Student: The target is a Cupin 2 conserved barrel domain-containing protein from the Terrabacteria group: MEVGRLDMRPGRNDDLVSGAMSTAHVTVEETAGGGELAWHTAPVRQLVVTLSGTLQFVTRDGEQFVLYPGDILLAEDTVGSGHQWQLVGDDPWRRMYVVLAPGTEVAFIPE

The starting design is a 79-residue minibinder: LHYITWKEIDFIAPRIREVLEENPDYVLVQKTRDYAVVYKRIGDKYKEVGVLIYHPGLDIYILNIFDDDGEQIVNINEN

A model of the two together, with the target as the first chain:
Amino acid sequence: MEVGRLDMRPGRNDDLVSGAMSTAHVTVEETAGGGELAWHTAPVRQLVVTLSGTLQFVTRDGEQFVLYPGDILLAEDTVGSGHQWQLVGDDPWRRMYVVLAPGTEVAFIPE
Amino acid sequence: LHYITWKEIDFIAPRIREVLEENPDYVLVQKTRDYAVVYKRIGDKYKEVGVLIYHPGLDIYILNIFDDDGEQIVNINEN
């Protein structure tokens, strides 16, 4: 499980663009303030894009992260010791889940 | 905490039910419609050991259970 950014390359008109990624499906979810989830592993390999709200999560290895709007999480820990999370503050956490197609490579830069 | 068993949960899939039936010391605290924390009864005490989740976006039923060392001992994702 990693917080970071997609590797971005120059594209048309000097825009920055990521590599293409094949996806299985996309959902948007919202969790009301005070929400949490105890220790678990990711159910599938997916990107988690925070749209609004603030989330703190902890891996069992002791790493702690805070997700702000615009942050991207690459969730690949489908087995292992897991992670847990809780919302910070009273604002709902809105996020997009982008489930990656099997075997899709993601050029991701941990931060 | 209000501990219940799998019999009182309406988001249980067959493989998950078999595990919970075979391990009656696992009890649940329901947090939301789709989420319960799993505890293990040890004598008169309860220890948090995992989660039971229905994920409506993926249409998956999830049971994760960890041992005292944080090692995953049950990892069911069932649809």

How does it sit on the target?

Tutor: The structures and every gain or loss in binding are computed, with no measurement to confirm them. The binder lays its strands mainly against target loops. Its Tyr35, Val51 and Ile53 cover target Glu36 to Ala38, while its Leu58 and Ile62 meet target Pro43. Binder Asn64 and Gln72 hydrogen-bond to target Thr41, and binder Phe66 lies against target Trp39 and His40. This is our first working design.

Student: Take Gly57 to Asp with Gln72 to Arg, both in binder loops. Gly57 grazes target Thr27, and Gln72 hydrogen-bonds to target Thr41 and the Gly80 backbone. Is binding preserved?

Tutor: No, it's predicted to be greatly reduced, and no reliable complex emerges. Lost glycine flexibility or arginine's extra length could be responsible.

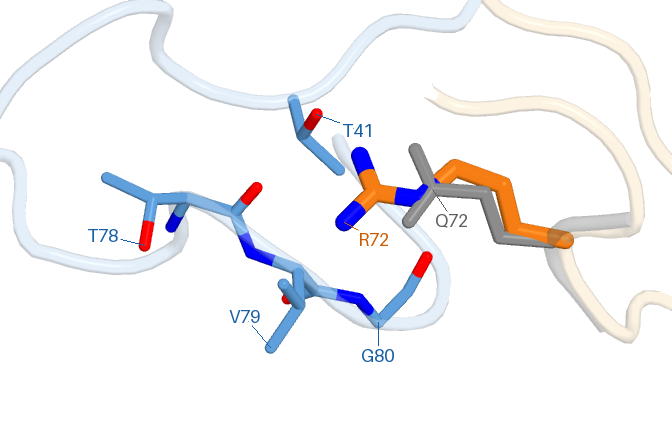
Gln72 to Arg overlaid on the earlier pose, with the old side chain gray, the new one orange, and target Thr41, Thr78, Val79 and Gly80 blue. In every panel, a dashed line is a polar contact in that particular model; the text goes by what most predictions agree on, which may be fewer bonds.

Student: Does binding get worse or better with Gln72 to Val plus Asn75 to Asp? Asn75, on the binder's fifth strand, hydrogen-bonds to the backbone of target Thr78.

Tutor: Much worse, by prediction, with no dependable placement. Both swaps remove an amide, so the binder probably loses hydrogen-bond donors that this target loop accepts.

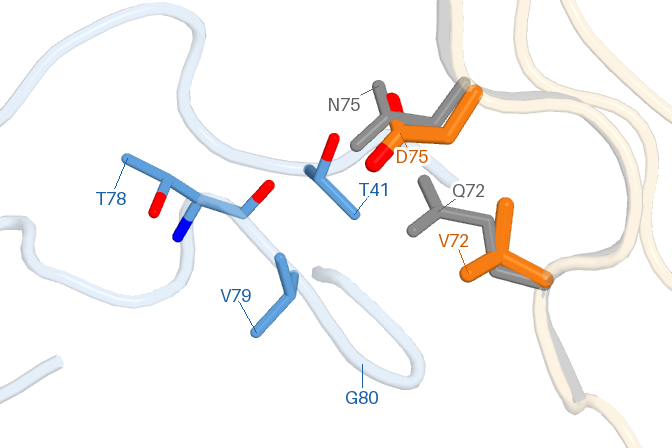
Gln72 to Val and Asn75 to Asp, near target Thr41, Thr78 and Gly80.

Student: Suppose the only swap is Gln72 to Leu, replacing the amide that reaches target Thr41 and Gly80. Is that an upgrade?

Tutor: No, a predicted downgrade, and the docking becomes uncertain. Leucine is similar in size but its side chain cannot hydrogen-bond, which suggests that polarity matters here.

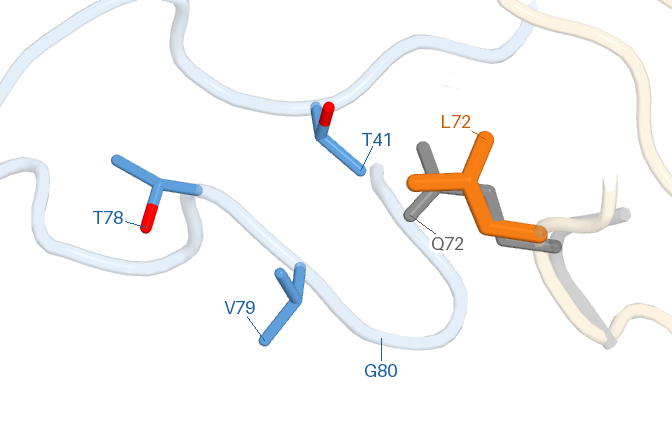
Gln72 to Leu, near target Thr41, Val79 and Gly80.

Student: Binder Phe66, on strand four, rests against target Trp39, His40, Arg60 and Ser81. Does Phe66 to Tyr with Gln72 to Tyr improve binding?

Tutor: No, computed binding falls sharply, leaving no trustworthy pose. Losing the glutamine amide is one suspect, though the hydroxyl added at 66 may contribute.

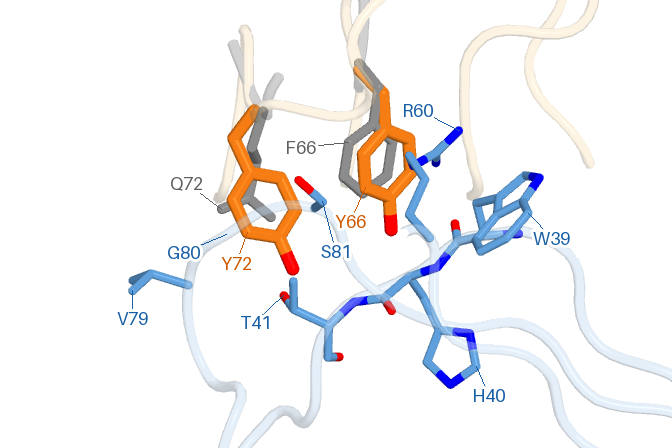
Phe66 to Tyr and Gln72 to Tyr overlaid on the earlier pose, near target Trp39, His40, Thr41 and Gly80.

Student: Tyr35, on binder strand two, contacts target Glu36 and Leu37 and hydrogen-bonds to Glu36 and the Ala38 backbone. Binder Ile60 brushes target Val44. Does binding survive Tyr35 to Lys with Ile60 to Tyr?

Tutor: It's predicted to be far weaker, with no settled arrangement. Lysine probably cannot replace a ring that both packs and hydrogen-bonds, but neither swap is tested alone.

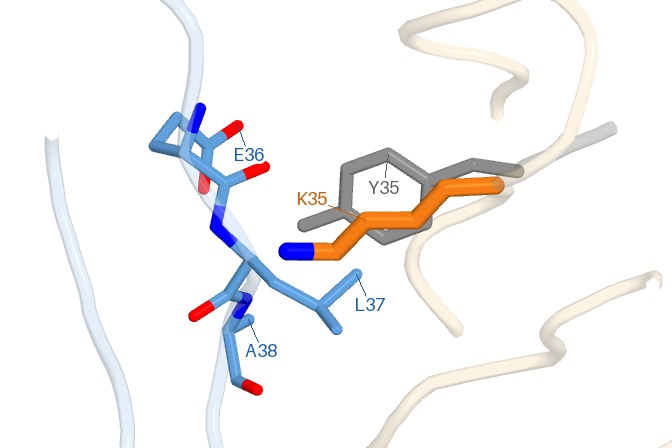
Tyr35 to Lys overlaid on the earlier pose, beside target Glu36, Leu37 and Ala38.

Student: Worse or better with Val38 to Ile and Asn64 to Gln? Binder Val38 has no lasting target contact. Asn64, on strand four, touches target His40 and hydrogen-bonds to Thr41's side chain and backbone.

Tutor: Worse, the prediction says. Gln64 keeps those interactions and also packs against target Thr41, while binder Asn77 gains a bond to the target's Pro43 backbone. The contacts don't explain the decline.

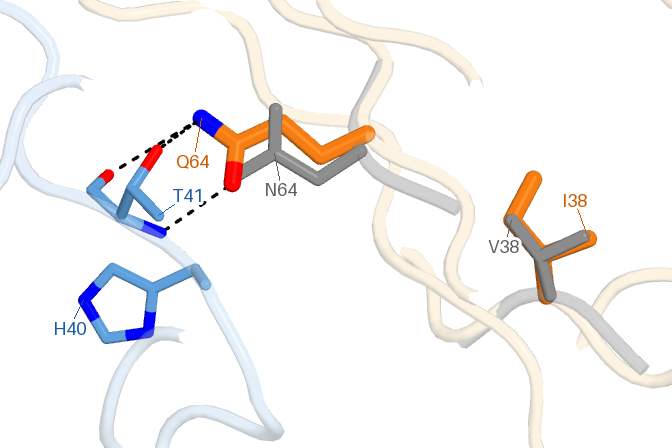
Asn64 to Gln and Val38 to Ile, with target His40 and Thr41.

Student: Suppose we pair Gly57 to Ala, near target Thr27, with Phe66 to Tyr, against target Trp39 and His40. An upgrade?

Tutor: No, a large predicted downgrade, without a credible pose. Both designs with Tyr66 fare badly, so its hydroxyl may fit poorly, although each carries another swap.

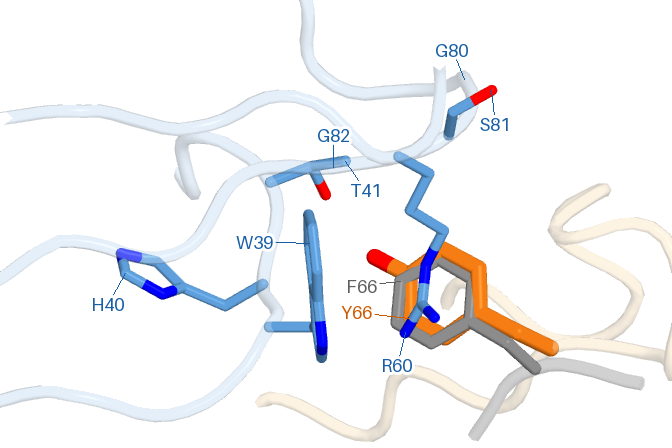
Phe66 to Tyr, among target Trp39, His40, Arg60 and Ser81.

Student: Binder His55, on strand three, skims target Glu29 and Pro43, and Asn77, on strand five, just reaches that proline. Does His55 to Trp with Asn77 to Lys bind better?

Tutor: Yes, predicted binding goes up, and this becomes the working design. Trp55 lies against target Leu37, His40 and Pro43, while Lys77 contacts Pro43 and hydrogen-bonds to its backbone. Target His40 also gains binder Ile53 as a neighbor and loses Asn64. The longer side chains plausibly fill underused space, and either could account for the gain.

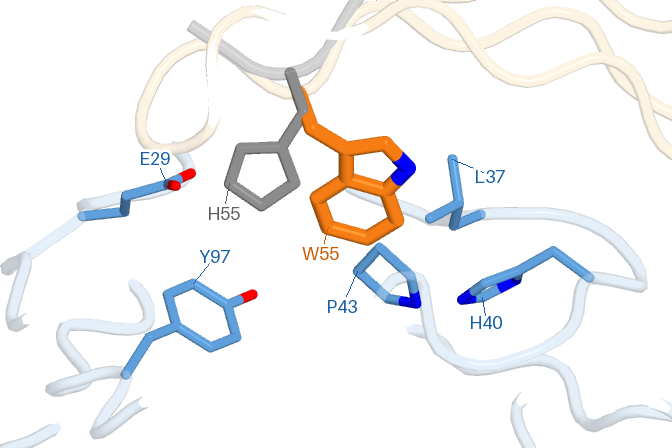
His55 to Trp, with target Glu29, Leu37, His40 and Pro43.

Student: Is binding preserved with Tyr35 to Arg and Val37 to Leu? The tyrosine bonds to target Glu36 and Ala38, and the valine grazes that alanine.

Tutor: No, it's heavily reduced in the model. Arg35 touches target Leu37 and Trp85 but loses the tyrosine's hydrogen bonds and sits near target Arg95, which probably repels it. Binder Leu37 adds little, Lys77 changes backbone partners, and Trp55 loses target Leu37 and His40.

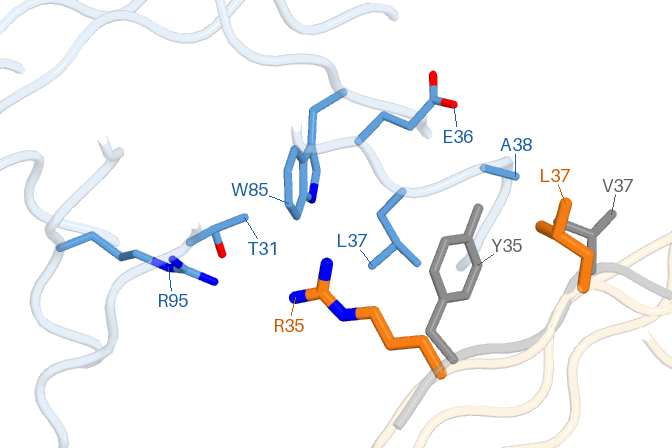
Tyr35 to Arg and Val37 to Leu, with target Glu36, Ala38, Trp85 and Arg95.

Student: Which way does binding go with Tyr35 to Phe and Asn64 to Thr? The originals hydrogen-bond to target Glu36, Ala38 and Thr41.

Tutor: Far worse is the expectation, and the pose is unresolved. Phenylalanine lacks the hydroxyl and threonine has less reach, so two polar anchors may be lost together.

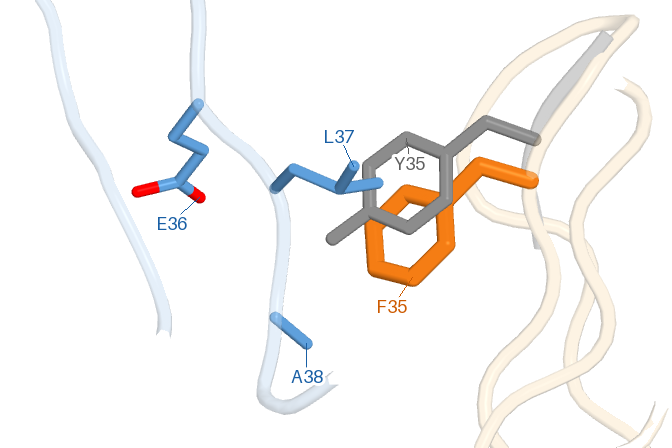
Tyr35 to Phe, beside target Glu36, Leu37 and Ala38.

Student: Leu58, in a binder loop, nestles against target Pro43 and Val44. Would Leu58 to Lys be an upgrade?

Tutor: No, a steep computed downgrade, with no convincing complex. This lone swap suggests that the nonpolar patch is a poor home for a charge.

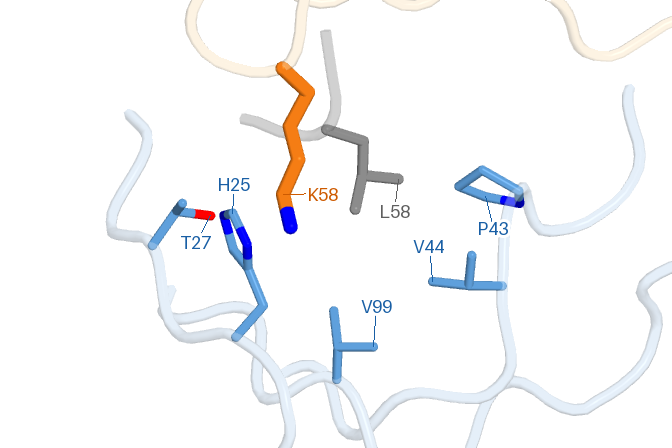
Leu58 to Lys overlaid on the earlier pose, near target His25, Pro43, Val44 and Val99.

Student: Does Phe66 to Trp with Lys77 to Thr help? That changes the ring against target Trp39 and His40 and the lysine holding target Pro43.

Tutor: No, it's predicted to bind worse. Trp66 keeps most of the packing and bonds to the target's Gly80 backbone, but loses target Arg60. Thr77 makes no stable contact, and binder Gln72 loses its bond to target Thr41. Those losses may outweigh the new bond.

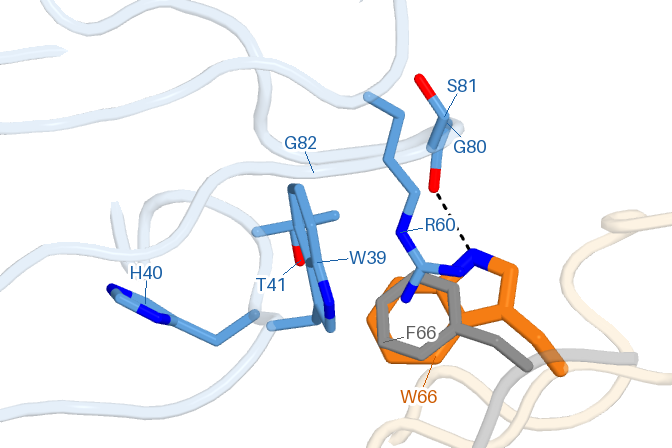
Phe66 to Trp, among target Trp39, His40, Gly80 and Ser81.

Student: Glu48, on binder strand three, lightly touches target Ala38 and Trp39. Is binding preserved with Glu48 to Lys?

Tutor: No, modelled binding is reduced. Lys48 merely brushes target Ala38. The charge reversal may matter, but these sparse contacts offer no clear explanation.

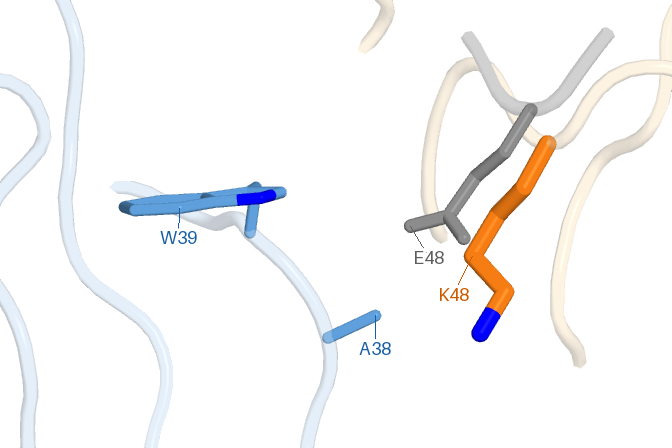
Glu48 to Lys, near target Ala38 and Trp39.

Student: Worse or better with Ile53 to Val and Leu58 to Met? Ile53, on strand three, meets target Leu37 and His40, while Leu58 covers target Pro43 and Val44.

Tutor: Worse, as computed. Met58 keeps both partners, but Val53 loses target His40 and hardly reaches Leu37. Looser packing at 53 seems the likelier cause, though it isn't isolated.

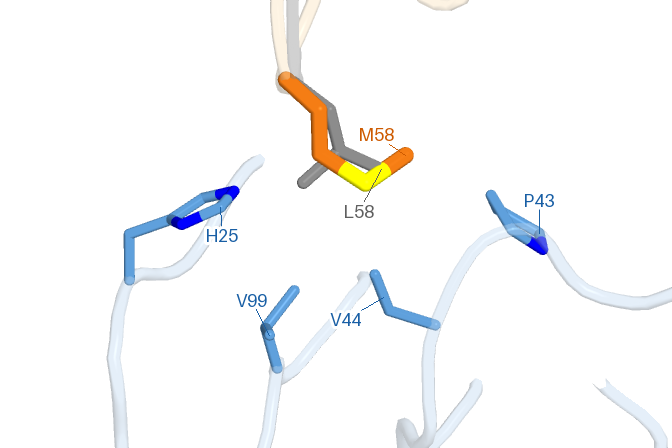
Leu58 to Met, near target His25, Pro43 and Val44.

Student: Suppose that same isoleucine changes along with the glutamine facing target Thr41 and Gly80. Is Ile53 to Pro with Gln72 to Tyr an upgrade?

Tutor: No, a major predicted downgrade, with no clear binding position. Proline may distort the strand, and the amide at 72 is gone again.

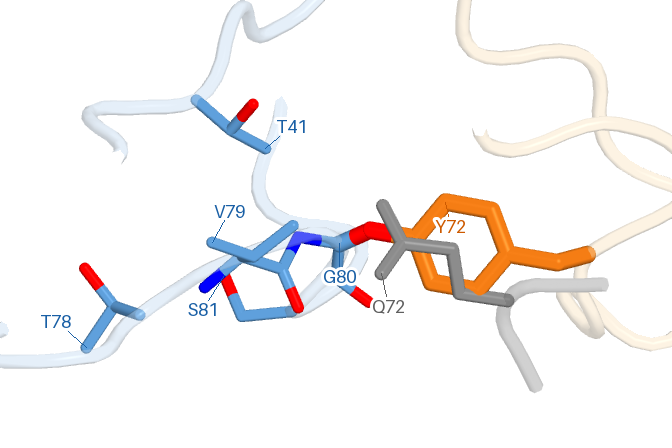
Gln72 to Tyr, near target Thr41, Val79 and Gly80.

Student: Does Tyr35 to Gly with Glu71 to Phe strengthen binding? Tyr35 holds target Glu36 to Ala38, while Glu71, in a binder loop, skims target Ser81.

Tutor: No, expected binding is far worse, and the binder can't be placed reliably. Glycine removes the whole side chain, and a ring added elsewhere apparently doesn't compensate.

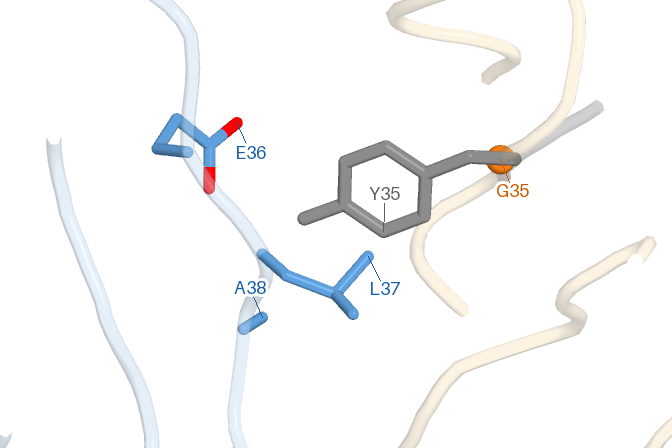
Tyr35 to Gly overlaid on the earlier pose, beside target Glu36, Leu37 and Ala38.

Student: Is binding preserved with Tyr35 to Leu and Phe66 to Trp, replacing the rings against target Leu37 and Trp39 respectively?

Tutor: No, it's predicted to drop greatly, without a dependable pose. The earlier Trp66 design still docks, which casts suspicion on losing Tyr35 without proving it.

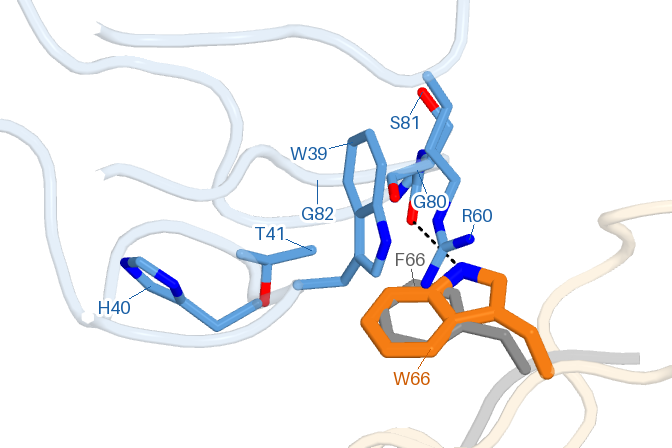
Phe66 to Trp, with target Trp39, His40, Arg60 and Ser81.

Student: Binder Thr5 and Ala13 lie in loops without any persistent target contact. Worse or better with Thr5 to Ser and Ala13 to Ser?

Tutor: Better, by prediction, so both join the working design. Neither serine engages the target. Binder Trp55 gains target Tyr97, and binder Lys77 trades its Pro43 hydrogen bond for bonds to target Thr41 and the Ala42 backbone. Binder Ile53 and Trp55 both lose target His40. The effect is presumably indirect, and the contacts don't reveal its origin.

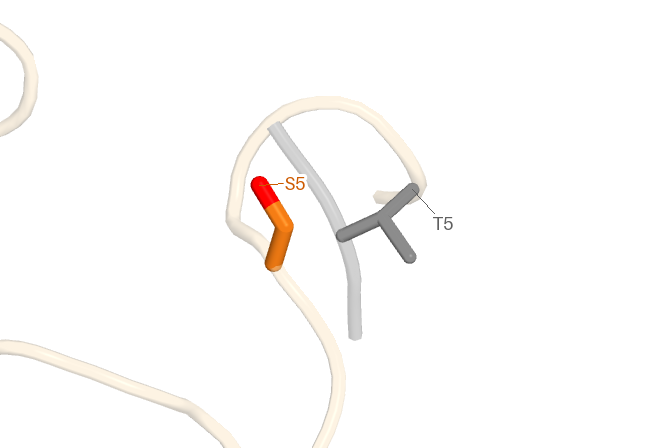
Thr5 to Ser, with no target residue close enough to draw.

Student: Ile62, on binder strand four, now only grazes target Pro43. Would Ile62 to Gln be an upgrade?

Tutor: Yes, a predicted upgrade, and it's carried forward. Gln62 hydrogen-bonds to the side chain and backbone of target Thr41, probably a better use of this position than a marginal nonpolar contact. Binder Asn75 also bonds to Thr41, and Ile53 regains target His40. In exchange, binder Trp55 loses target Tyr97, Phe66 loses target Arg60, and the Gly57 backbone loses a bond to target His25.

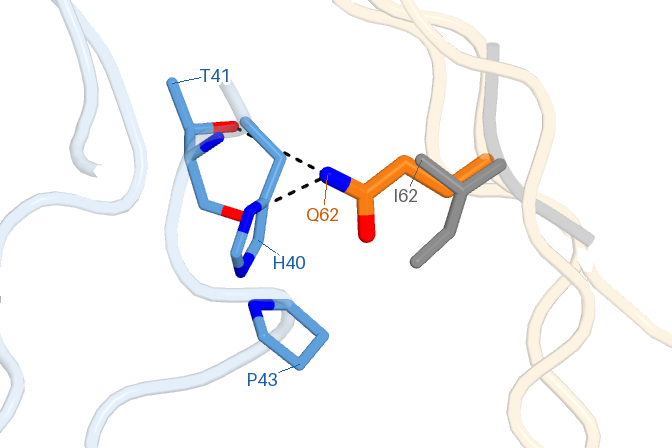
Ile62 to Gln, beside target His40, Thr41 and Pro43.

Student: Which design is best overall?

Tutor: That last one, predicted to bind far better than the start. It carries Thr5 to Ser, Ala13 to Ser, His55 to Trp, Ile62 to Gln and Asn77 to Lys: LHYISWKEIDFISPRIREVLEENPDYVLVQKTRDYAVVYKRIGDKYKEVGVLIYWPGLDIYQLNIFDDDGEQIVNIKEN

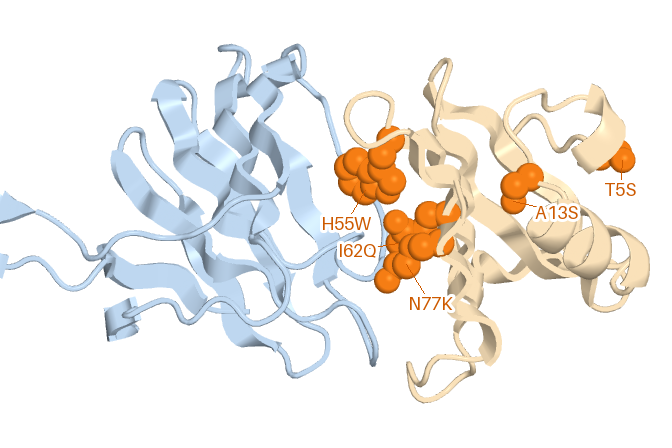
The final complex, with the target pale blue, the binder pale orange and side chains that differ from the start as orange spheres.

Student: So what does this target want from a binder?

Tutor: The predictions favor nonpolar packing around a hydrogen-bonded center. Binder Val51, Ile53, Trp55 and Leu58 cover target Leu37, Ala38, His40, Pro43 and Val44, and binder Phe66 sets a ring against target Trp39 and His40. At binder position 35 they favor tyrosine, which both packs and hydrogen-bonds.

The center is target Thr41, bonded by binder Gln62, Asn64, Asn75 and Lys77, with binder Gln72 holding the target's Gly80 backbone nearby. These positions appear to suit hydrogen-bond donors of suitable reach.

The predictions disfavor lysine at binder positions 48 and 58, and losing the amide at 72. Designs that replace Tyr35, Ile53, Gly57, Asn64 or Phe66 also fare worse, though always with a second swap, so those warnings are less certain. The favored approach keeps the established anchors and builds new contacts from positions that only just reach the target.